# Reshaping a minibinder against a phasin domain protein

The target is a phasin domain-containing protein from the bacterial family Ectothiorhodospiraceae. Its binding site runs along helices joined by a short loop and mixes hydrophobic side chains with polar ones, notably glutamines.

Target sequence: MMNPTIEQMNKQIEQLVSGPARSFAELSVNHLEALVSNQVELSKSYADLGFKQIRAALDIKAPQDVQSYIESQQDVARELGERVKADAEKVVSLNRKYAEEAQALTQKSVQAAAKAGGQSK

Starting binder, 70 residues long: FREPFIAFLGIKQAVLSKLYEFLEEAESDGDDEMAALTRRLIKELKGVIEKPMEEEKETMDHYDGILNNK

The predicted pose of the binder on its target:
Amino acid sequence: MMNPTIEQMNKQIEQLVSGPARSFAELSVNHLEALVSNQVELSKSYADLGFKQIRAALDIKAPQDVQSYIESQQDVARELGERVKADAEKVVSLNRKYAEEAQALTQKSVQAAAKAGGQSK
Amino acid sequence: FREPFIAFLGIKQAVLSKLYEFLEEAESDGDDEMAALTRRLIKELKGVIEKPMEEEKETMDHYDGILNNK
Repeated sequence: MMNPTIEQMNKQIEQLVSGPARSFAELSVNHLEALVSNQVELSKSYADLGFKQIRAALDIKAPQDVQSYIESQQDVARELGERVKADAEKVVSLNRKYAEEAQALTQKSVQAAAKAGGQSK
Repeated sequence: FREPFIAFLGIKQAVLSKLYEFLEEAESDGDDEMAALTRRLIKELKGVIEKPMEEEKETMDHYDGILNNK
């Protein structure tokens, strides 16, 4: 004899997997994927800049070479700051997109629950 | 994380160490002109080290203004 509570639990699990909860999980995975992908791209960008710095330091053979190194460091600092700013702006943009999509999905889920509750009357 | 700023600081500190080696050579050789140049470059490089830290602070203050503005 099947326990009605167990069958209700199975139905809730199905809704979690194939209903609104699955939609929220998918949204979260997509957001995390975008954040991680952005971080990987930025890490490569920082690494490229770092190798330029190492090569510049290796070219220093005399004090006169350091003058050119110092002059390039102003450009490197500017470029690094611009990359940090762009990364931060991208993260804010991704988070805003996620918040908008989550808000829309929440509204759909509330509407669906209200319909289900009304019908069970 | 601030790892890129820390890594770039380490490279600049290595260059600073090379400058101190150049200074010792110049002083040992009695090359007053080279010693003066090297001391000037040490002062300039120390200033360059400080600039990335200032820009990091400005970036942090900017995001504090956006996220936690009171």

All structures and binding outcomes here come from computer prediction, and none has been measured. Each variant is built on and compared with the parent, the best design up to that point.

## 1. Position 8

What happens when binder phenylalanine 8 is mutated to leucine?

Result: Predicted binding is stronger, and this variant becomes the parent. On the binder's first helix, Leu8 keeps the ring's contacts with target Leu49, Gln53 and Leu80 but leaves Gly50. Binder Pro4 now also reaches target Leu80, suggesting that a smaller side chain lets the helix settle more snugly.

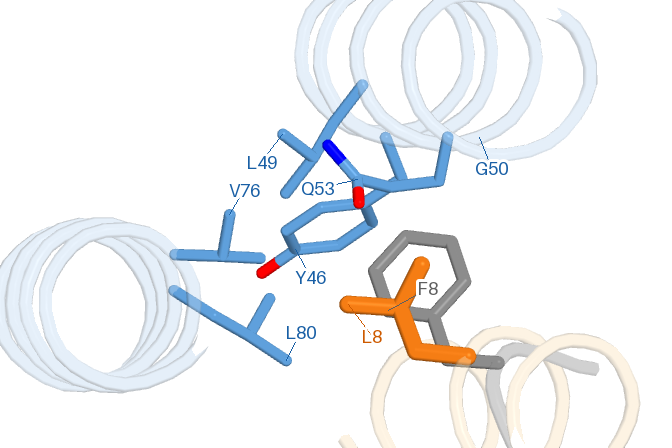
Phenylalanine 8 (gray) to leucine (orange), with target residues including Leu49, Gln53 and Leu80 in blue. Throughout, dashed lines are the polar contacts of just the one model drawn; only those that persist from model to model count as bonds in the text.

## 2. Positions 52 and 70

How do proline 52 to phenylalanine and lysine 70 to glutamine fare together?

Result: The pair strengthens predicted binding and is carried forward. In the binder's second helix, Pro52 has no lasting target contact, whereas Phe52 rests on target Ala77. The terminal Gln70 only grazes target Arg96. Binder Lys12 gains a hydrogen bond to target Gln73, and binder Glu55 and Thr59 meet target Ala77 and Gly81, although binder Val48 loosens. Removing a proline may steady the helix, but neither mutation is tested alone.

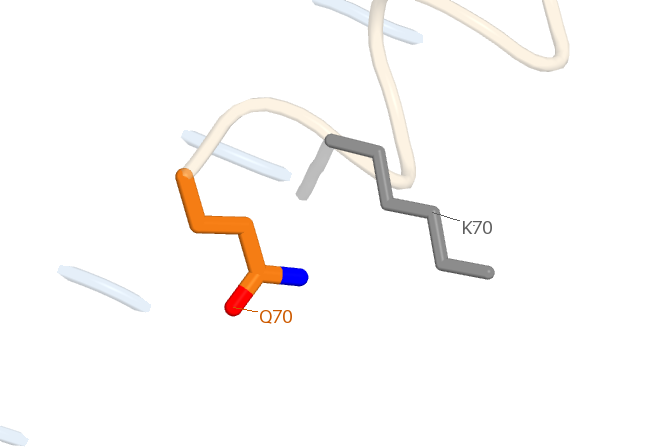
Lysine 70 to glutamine, with the old binder overlaid on the new pose and no target residue near enough to draw.

## 3. Position 4

What does proline 4 to aspartate do?

Result: Predicted binding is weaker, so the parent stays. Near the start of the first helix, Pro4 touches target Tyr46 and Leu80. Aspartate keeps only Tyr46, and binder Phe5 loses Leu80 too. A negative charge probably suits this hydrophobic patch poorly.

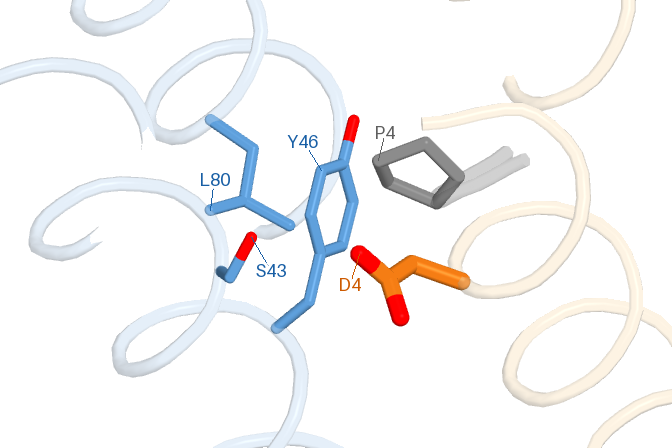
Proline 4 to aspartate, beside target Ser43, Tyr46 and Leu80.

## 4. Positions 5 and 12

What follows from phenylalanine 5 to leucine with lysine 12 to proline?

Result: Binding is predicted to be far weaker, and both mutations are dropped. Leu5 keeps target Leu80 and adds Tyr46, but Pro12 loses the lysine's hydrogen bond to target Gln73 and merely brushes the surface. Binder Pro4, Leu8 and Glu55 also lose contacts. Proline lacks the backbone hydrogen that ties helical turns together, so it may distort the first helix, though Leu5 could share the blame.

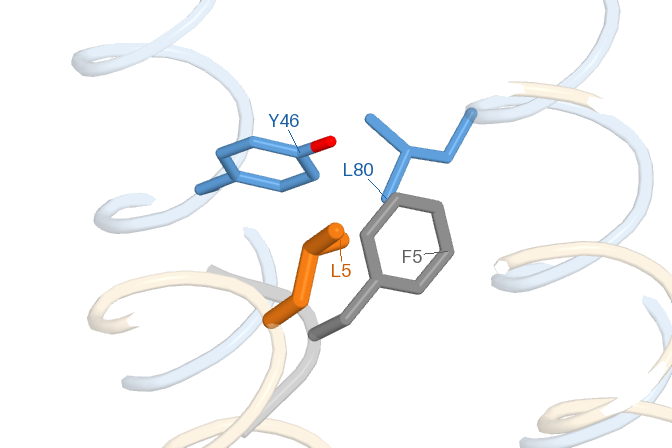
Phenylalanine 5 to leucine near target Tyr46 and Leu80, with the old binder overlaid on the new pose.

## 5. Positions 59 and 62

How does the binder respond to threonine 59 to valine and histidine 62 to tyrosine?

Result: Predicted binding is about the same, and the parent is retained. On the second helix, Val59 keeps target Gly81 and Val84 and adds Lys85. Tyr62 stays against Lys85 and forms a hydrogen bond to target Glu89. Binder Tyr63 loses target Val84, which may offset these gains.

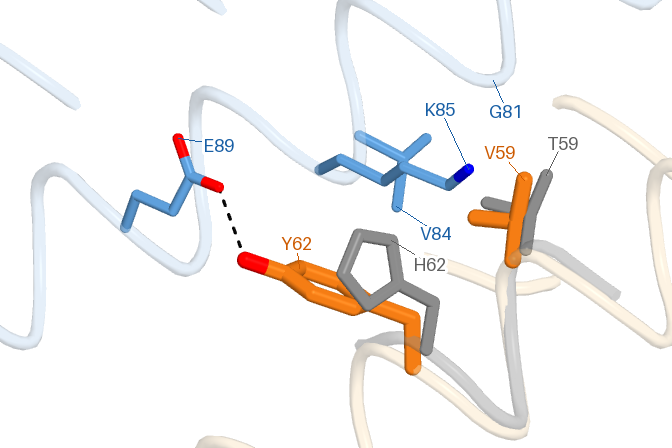
Threonine 59 to valine and histidine 62 to tyrosine, facing target Gly81, Val84, Lys85 and Glu89.

## 6. Positions 15 and 37

What is the effect of valine 15 to methionine plus leucine 37 to arginine?

Result: This variant has much weaker predicted binding and is set aside. Val15 nestles among target Ile60, Val66 and Tyr69, while the longer methionine trades Val66 for Ala57. Arg37 keeps target Gln64 and hydrogen-bonds to Gln67, but binder Arg40 loses its own bond to that glutamine. Either a poorer fit at 15 or competing arginines could be responsible.

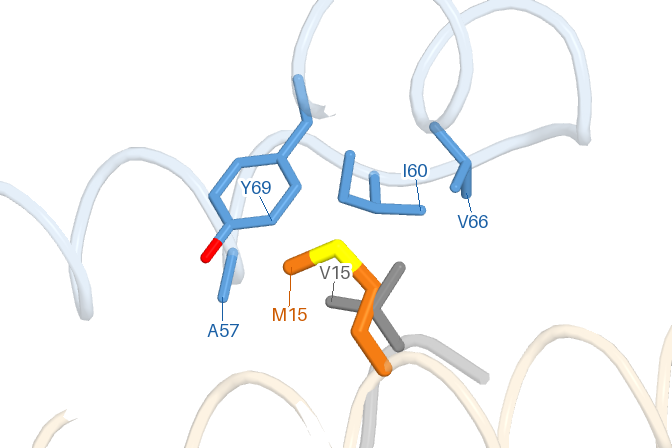
Valine 15 to methionine, among target Ala57, Ile60, Val66 and Tyr69.

## 7. Positions 11 and 45

What comes of isoleucine 11 to phenylalanine and leucine 45 to phenylalanine?

Result: Predicted binding weakens sharply, and neither mutation is kept. Phe11 holds target Ile54 but loses Gln53, while Phe45 keeps target Ile70 and adds Tyr69. Binder Val15 slips off target Val66, and binder Arg40 loses its bond to target Gln67. One or both rigid rings may crowd the middle of the interface.

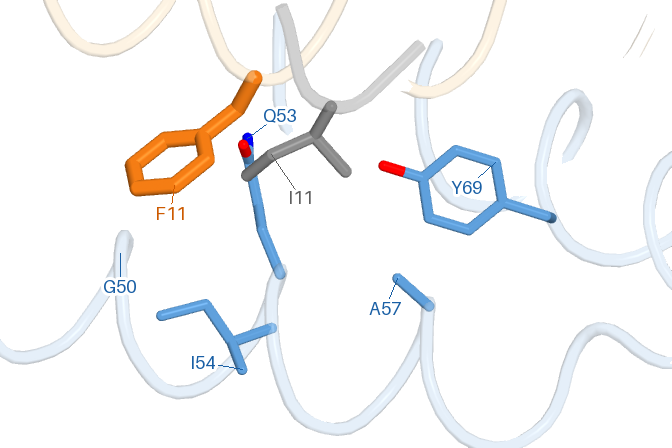
Isoleucine 11 to phenylalanine, near target Gln53, Ile54, Ala57 and Tyr69.

## 8. Positions 11 and 45 again

And isoleucine 11 to proline with leucine 45 to arginine?

Result: Predicted binding hardly changes, so the parent stands. Pro11 retains target Gln53 and Ile54, and Arg45 retains target Ile70. The binder shifts, with its Glu3 gaining a hydrogen bond to target Ser43 while its Phe5 and Leu8 lose contacts. A helical proline and a charge in place of leucine would usually be costly, and the contacts do not fully explain their tolerance here.

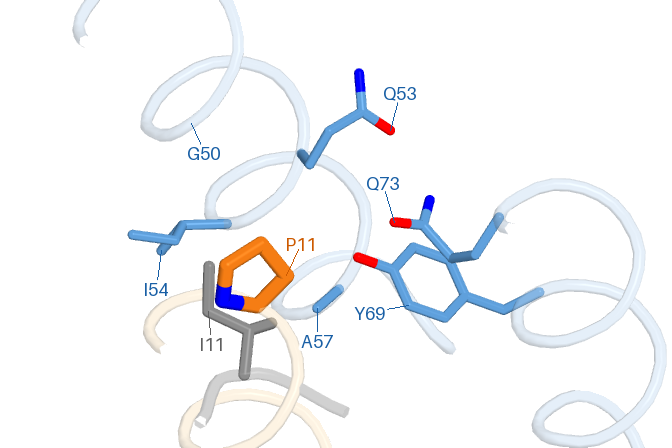
Isoleucine 11 to proline, with target residues including Gln53, Ile54 and Ala57.

## 9. Positions 8 and 67

Where do leucine 8 to methionine and leucine 67 to methionine lead?

Result: The variant matches the parent in predicted binding and is not adopted. Met8 keeps target Leu49 and exchanges Gln53 for Leu80. Late in the second helix, Met67 keeps target Ala88 and adds Val91. Methionine resembles leucine in size and hydrophobicity, which may make it an even trade.

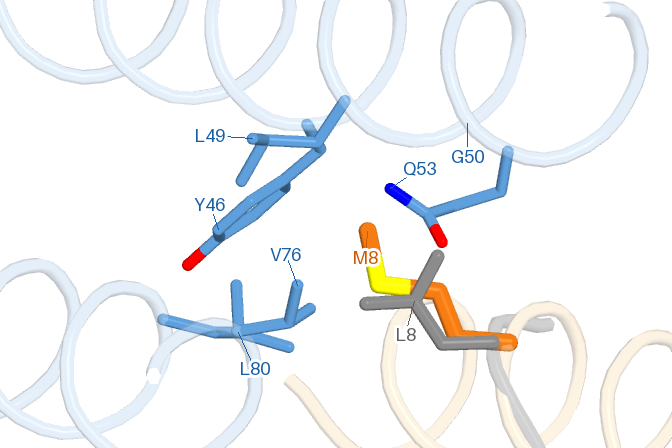
Leucine 8 to methionine, near target Leu49, Gln53 and Leu80.

## 10. Positions 48 and 63

What do valine 48 to leucine and tyrosine 63 to threonine do together?

Result: Stronger predicted binding makes this the new parent. Leu48 sits against target Ile70, Gln73 and Gln74, which valine only skims. Thr63 keeps target Ala88 but gives up Val84, and binder Phe1 now reaches Ala88 as well. Fuller packing at 48 or room freed at 63 might explain the gain.

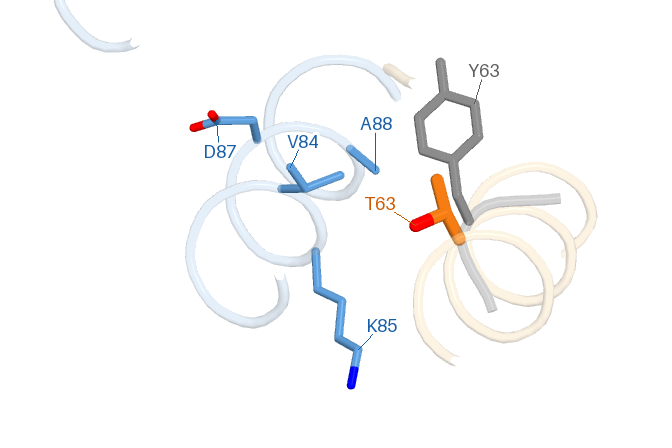
Tyrosine 63 to threonine, beside target Val84, Lys85, Asp87 and Ala88.

## 11. Positions 48 and 62

What happens with leucine 48 to valine, a reversal, alongside histidine 62 to tyrosine?

Result: Binding is predicted to be stronger, and both mutations pass into the parent. Val48 again only skims the target, while Tyr62 keeps target Lys85 and adds a hydrogen bond to Glu89. Binder Phe5 gains target Val84, and binder Phe52 gains target Leu80. Leucine at 48 thus appears dispensable. Tyr62 makes the same bond in variant 5 with no net gain, so any benefit may depend on its neighbours.

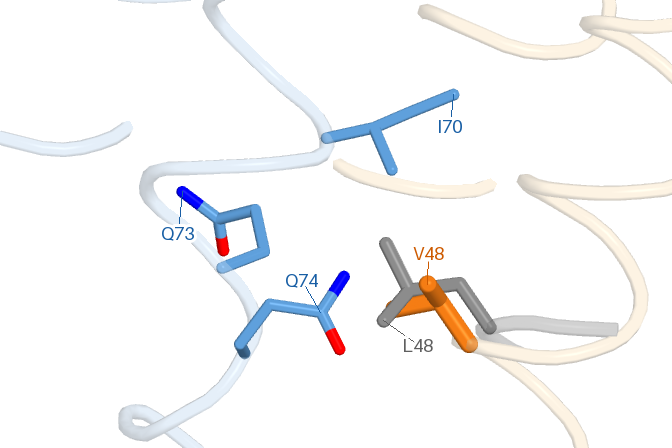
Leucine 48 to valine, opposite target Ile70, Gln73 and Gln74.

## 12. Position 5

How does phenylalanine 5 to asparagine fare?

Result: It weakens predicted binding and is dropped. The ring lies on target Leu80 and Val84, whereas asparagine hydrogen-bonds to target Tyr46. Binder Phe1 leaves target Asp87 and Ala88, and binder Pro4 leaves Leu80. The new bond apparently cannot repay the lost hydrophobic packing.

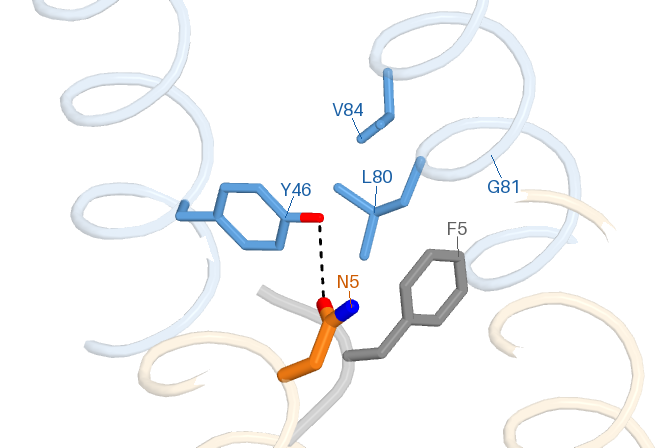
Phenylalanine 5 to asparagine, with target Tyr46, Leu80, Gly81 and Val84.

## 13. Position 66

What is the effect of isoleucine 66 to valine?

Result: Predicted binding is essentially unchanged, and isoleucine stays. The shorter valine keeps target Val92 but no longer reaches Ala88 or Glu89. Those contacts, near the end of the binder's second helix, seem to contribute little.

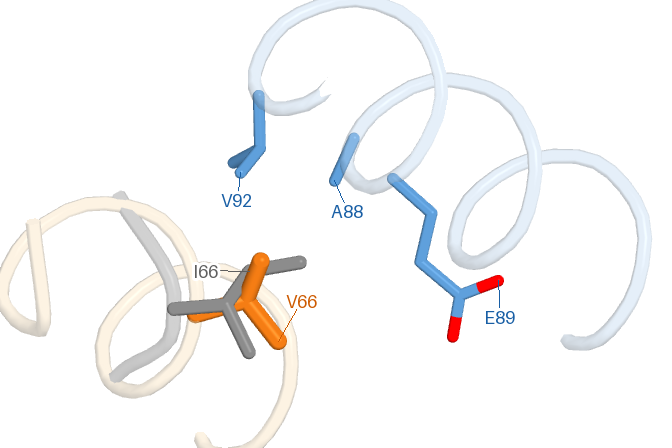
Isoleucine 66 to valine, next to target Ala88, Glu89 and Val92.

## 14. Positions 1 and 55

What about phenylalanine 1 to leucine with glutamate 55 to valine?

Result: There is little difference in predicted binding, and the parent remains. At the binder's tip, Leu1 keeps target Val84 and Ala88 but loses Asp87. Val55 keeps target Ala77 but loses Arg78. The surviving nonpolar contacts may be the ones that matter.

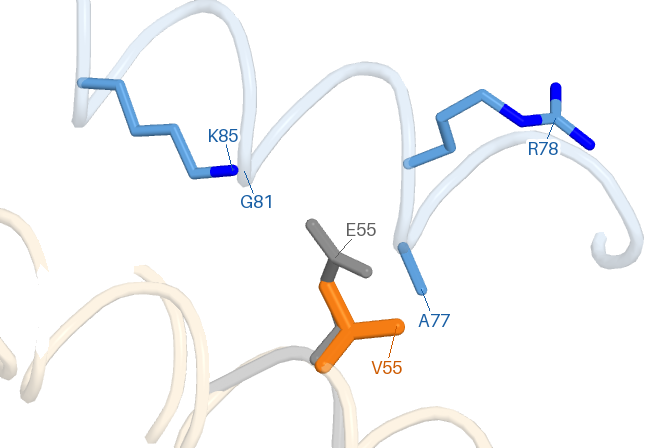
Glutamate 55 to valine, near target Ala77, Arg78, Gly81 and Lys85.

## 15. Positions 22 and 60

How do phenylalanine 22 to isoleucine and methionine 60 to tyrosine affect the design?

Result: Predicted binding is weaker, and the pair is rejected. Phe22 covers target Ile60, Lys61, Ala62 and Pro63 around the loop, whereas isoleucine makes no lasting contact. Binder position 60 hardly engages the target with either side chain, so the lost ring is the likelier cause.

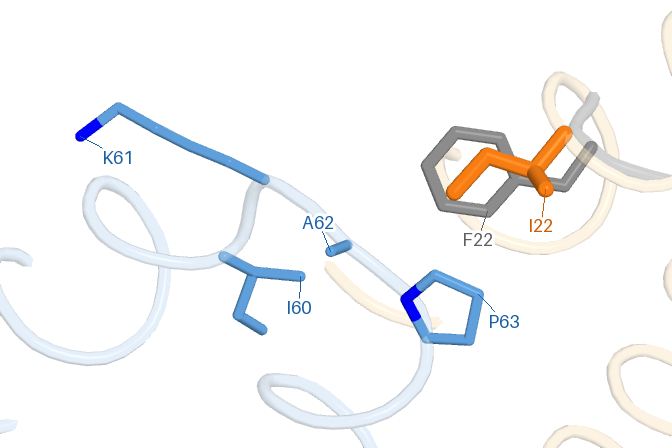
Phenylalanine 22 to isoleucine, by target Ile60, Lys61, Ala62 and Pro63.

## 16. Positions 5 and 59

What follows from phenylalanine 5 to leucine and threonine 59 to leucine?

Result: The prediction is weaker binding, so neither is kept. Leu5 holds target Leu80 but misses Val84, while Leu59 touches the same residues as threonine. Binder Pro4, Leu8 and Phe52 also lose contacts. Every variant lacking Phe5 fares worse, which points to the ring, although Leu59 may contribute.

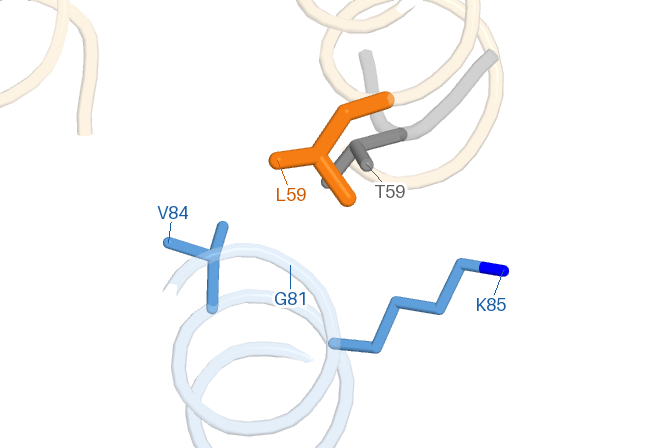
Threonine 59 to leucine, against target Gly81, Val84 and Lys85.

## What does this target want from a binder?

Variant 11 is the best overall, with far stronger predicted binding than the start and a confidently modelled interface. It carries phenylalanine 8 to leucine, proline 52 to phenylalanine, histidine 62 to tyrosine, tyrosine 63 to threonine and lysine 70 to glutamine.

Final sequence: FREPFIALLGIKQAVLSKLYEFLEEAESDGDDEMAALTRRLIKELKGVIEKFMEEEKETMDYTDGILNNQ

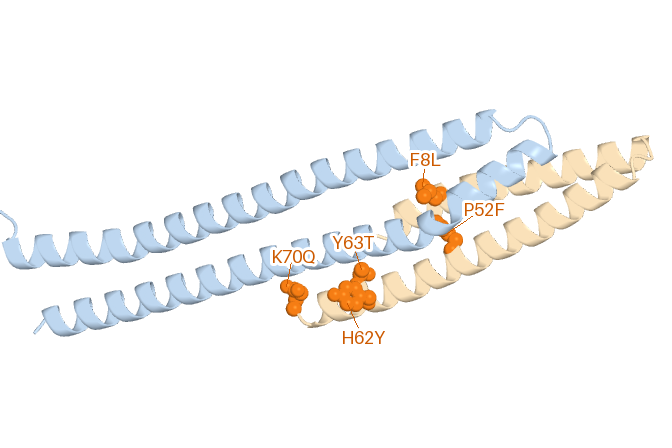
The final complex, with the target pale blue, the binder pale orange and side chains that differ from the start as orange spheres.

On the binder's first helix, the predictions favor a hydrophobic stripe: Pro4 and Phe5 over target Leu80, leucine or methionine at 8, compact Ile11 and Val15, and Phe22 across the target's loop. Binder Lys12 adds a hydrogen bond to target Gln73.

On the second helix they favor Phe52 against target Ala77 and Leu80, and Tyr62 reaching target Glu89 beside a small binder Thr63, although this evidence comes from paired mutations. Binder positions 1, 55, 66 and 67 appear tolerant.

The predictions argue against aspartate at 4, asparagine at 5 and phenylalanine at 8. With less certainty, they also disfavor proline at 12 or 52, losing the ring at 22, rings at both 11 and 45, and methionine at 15 combined with arginine at 37.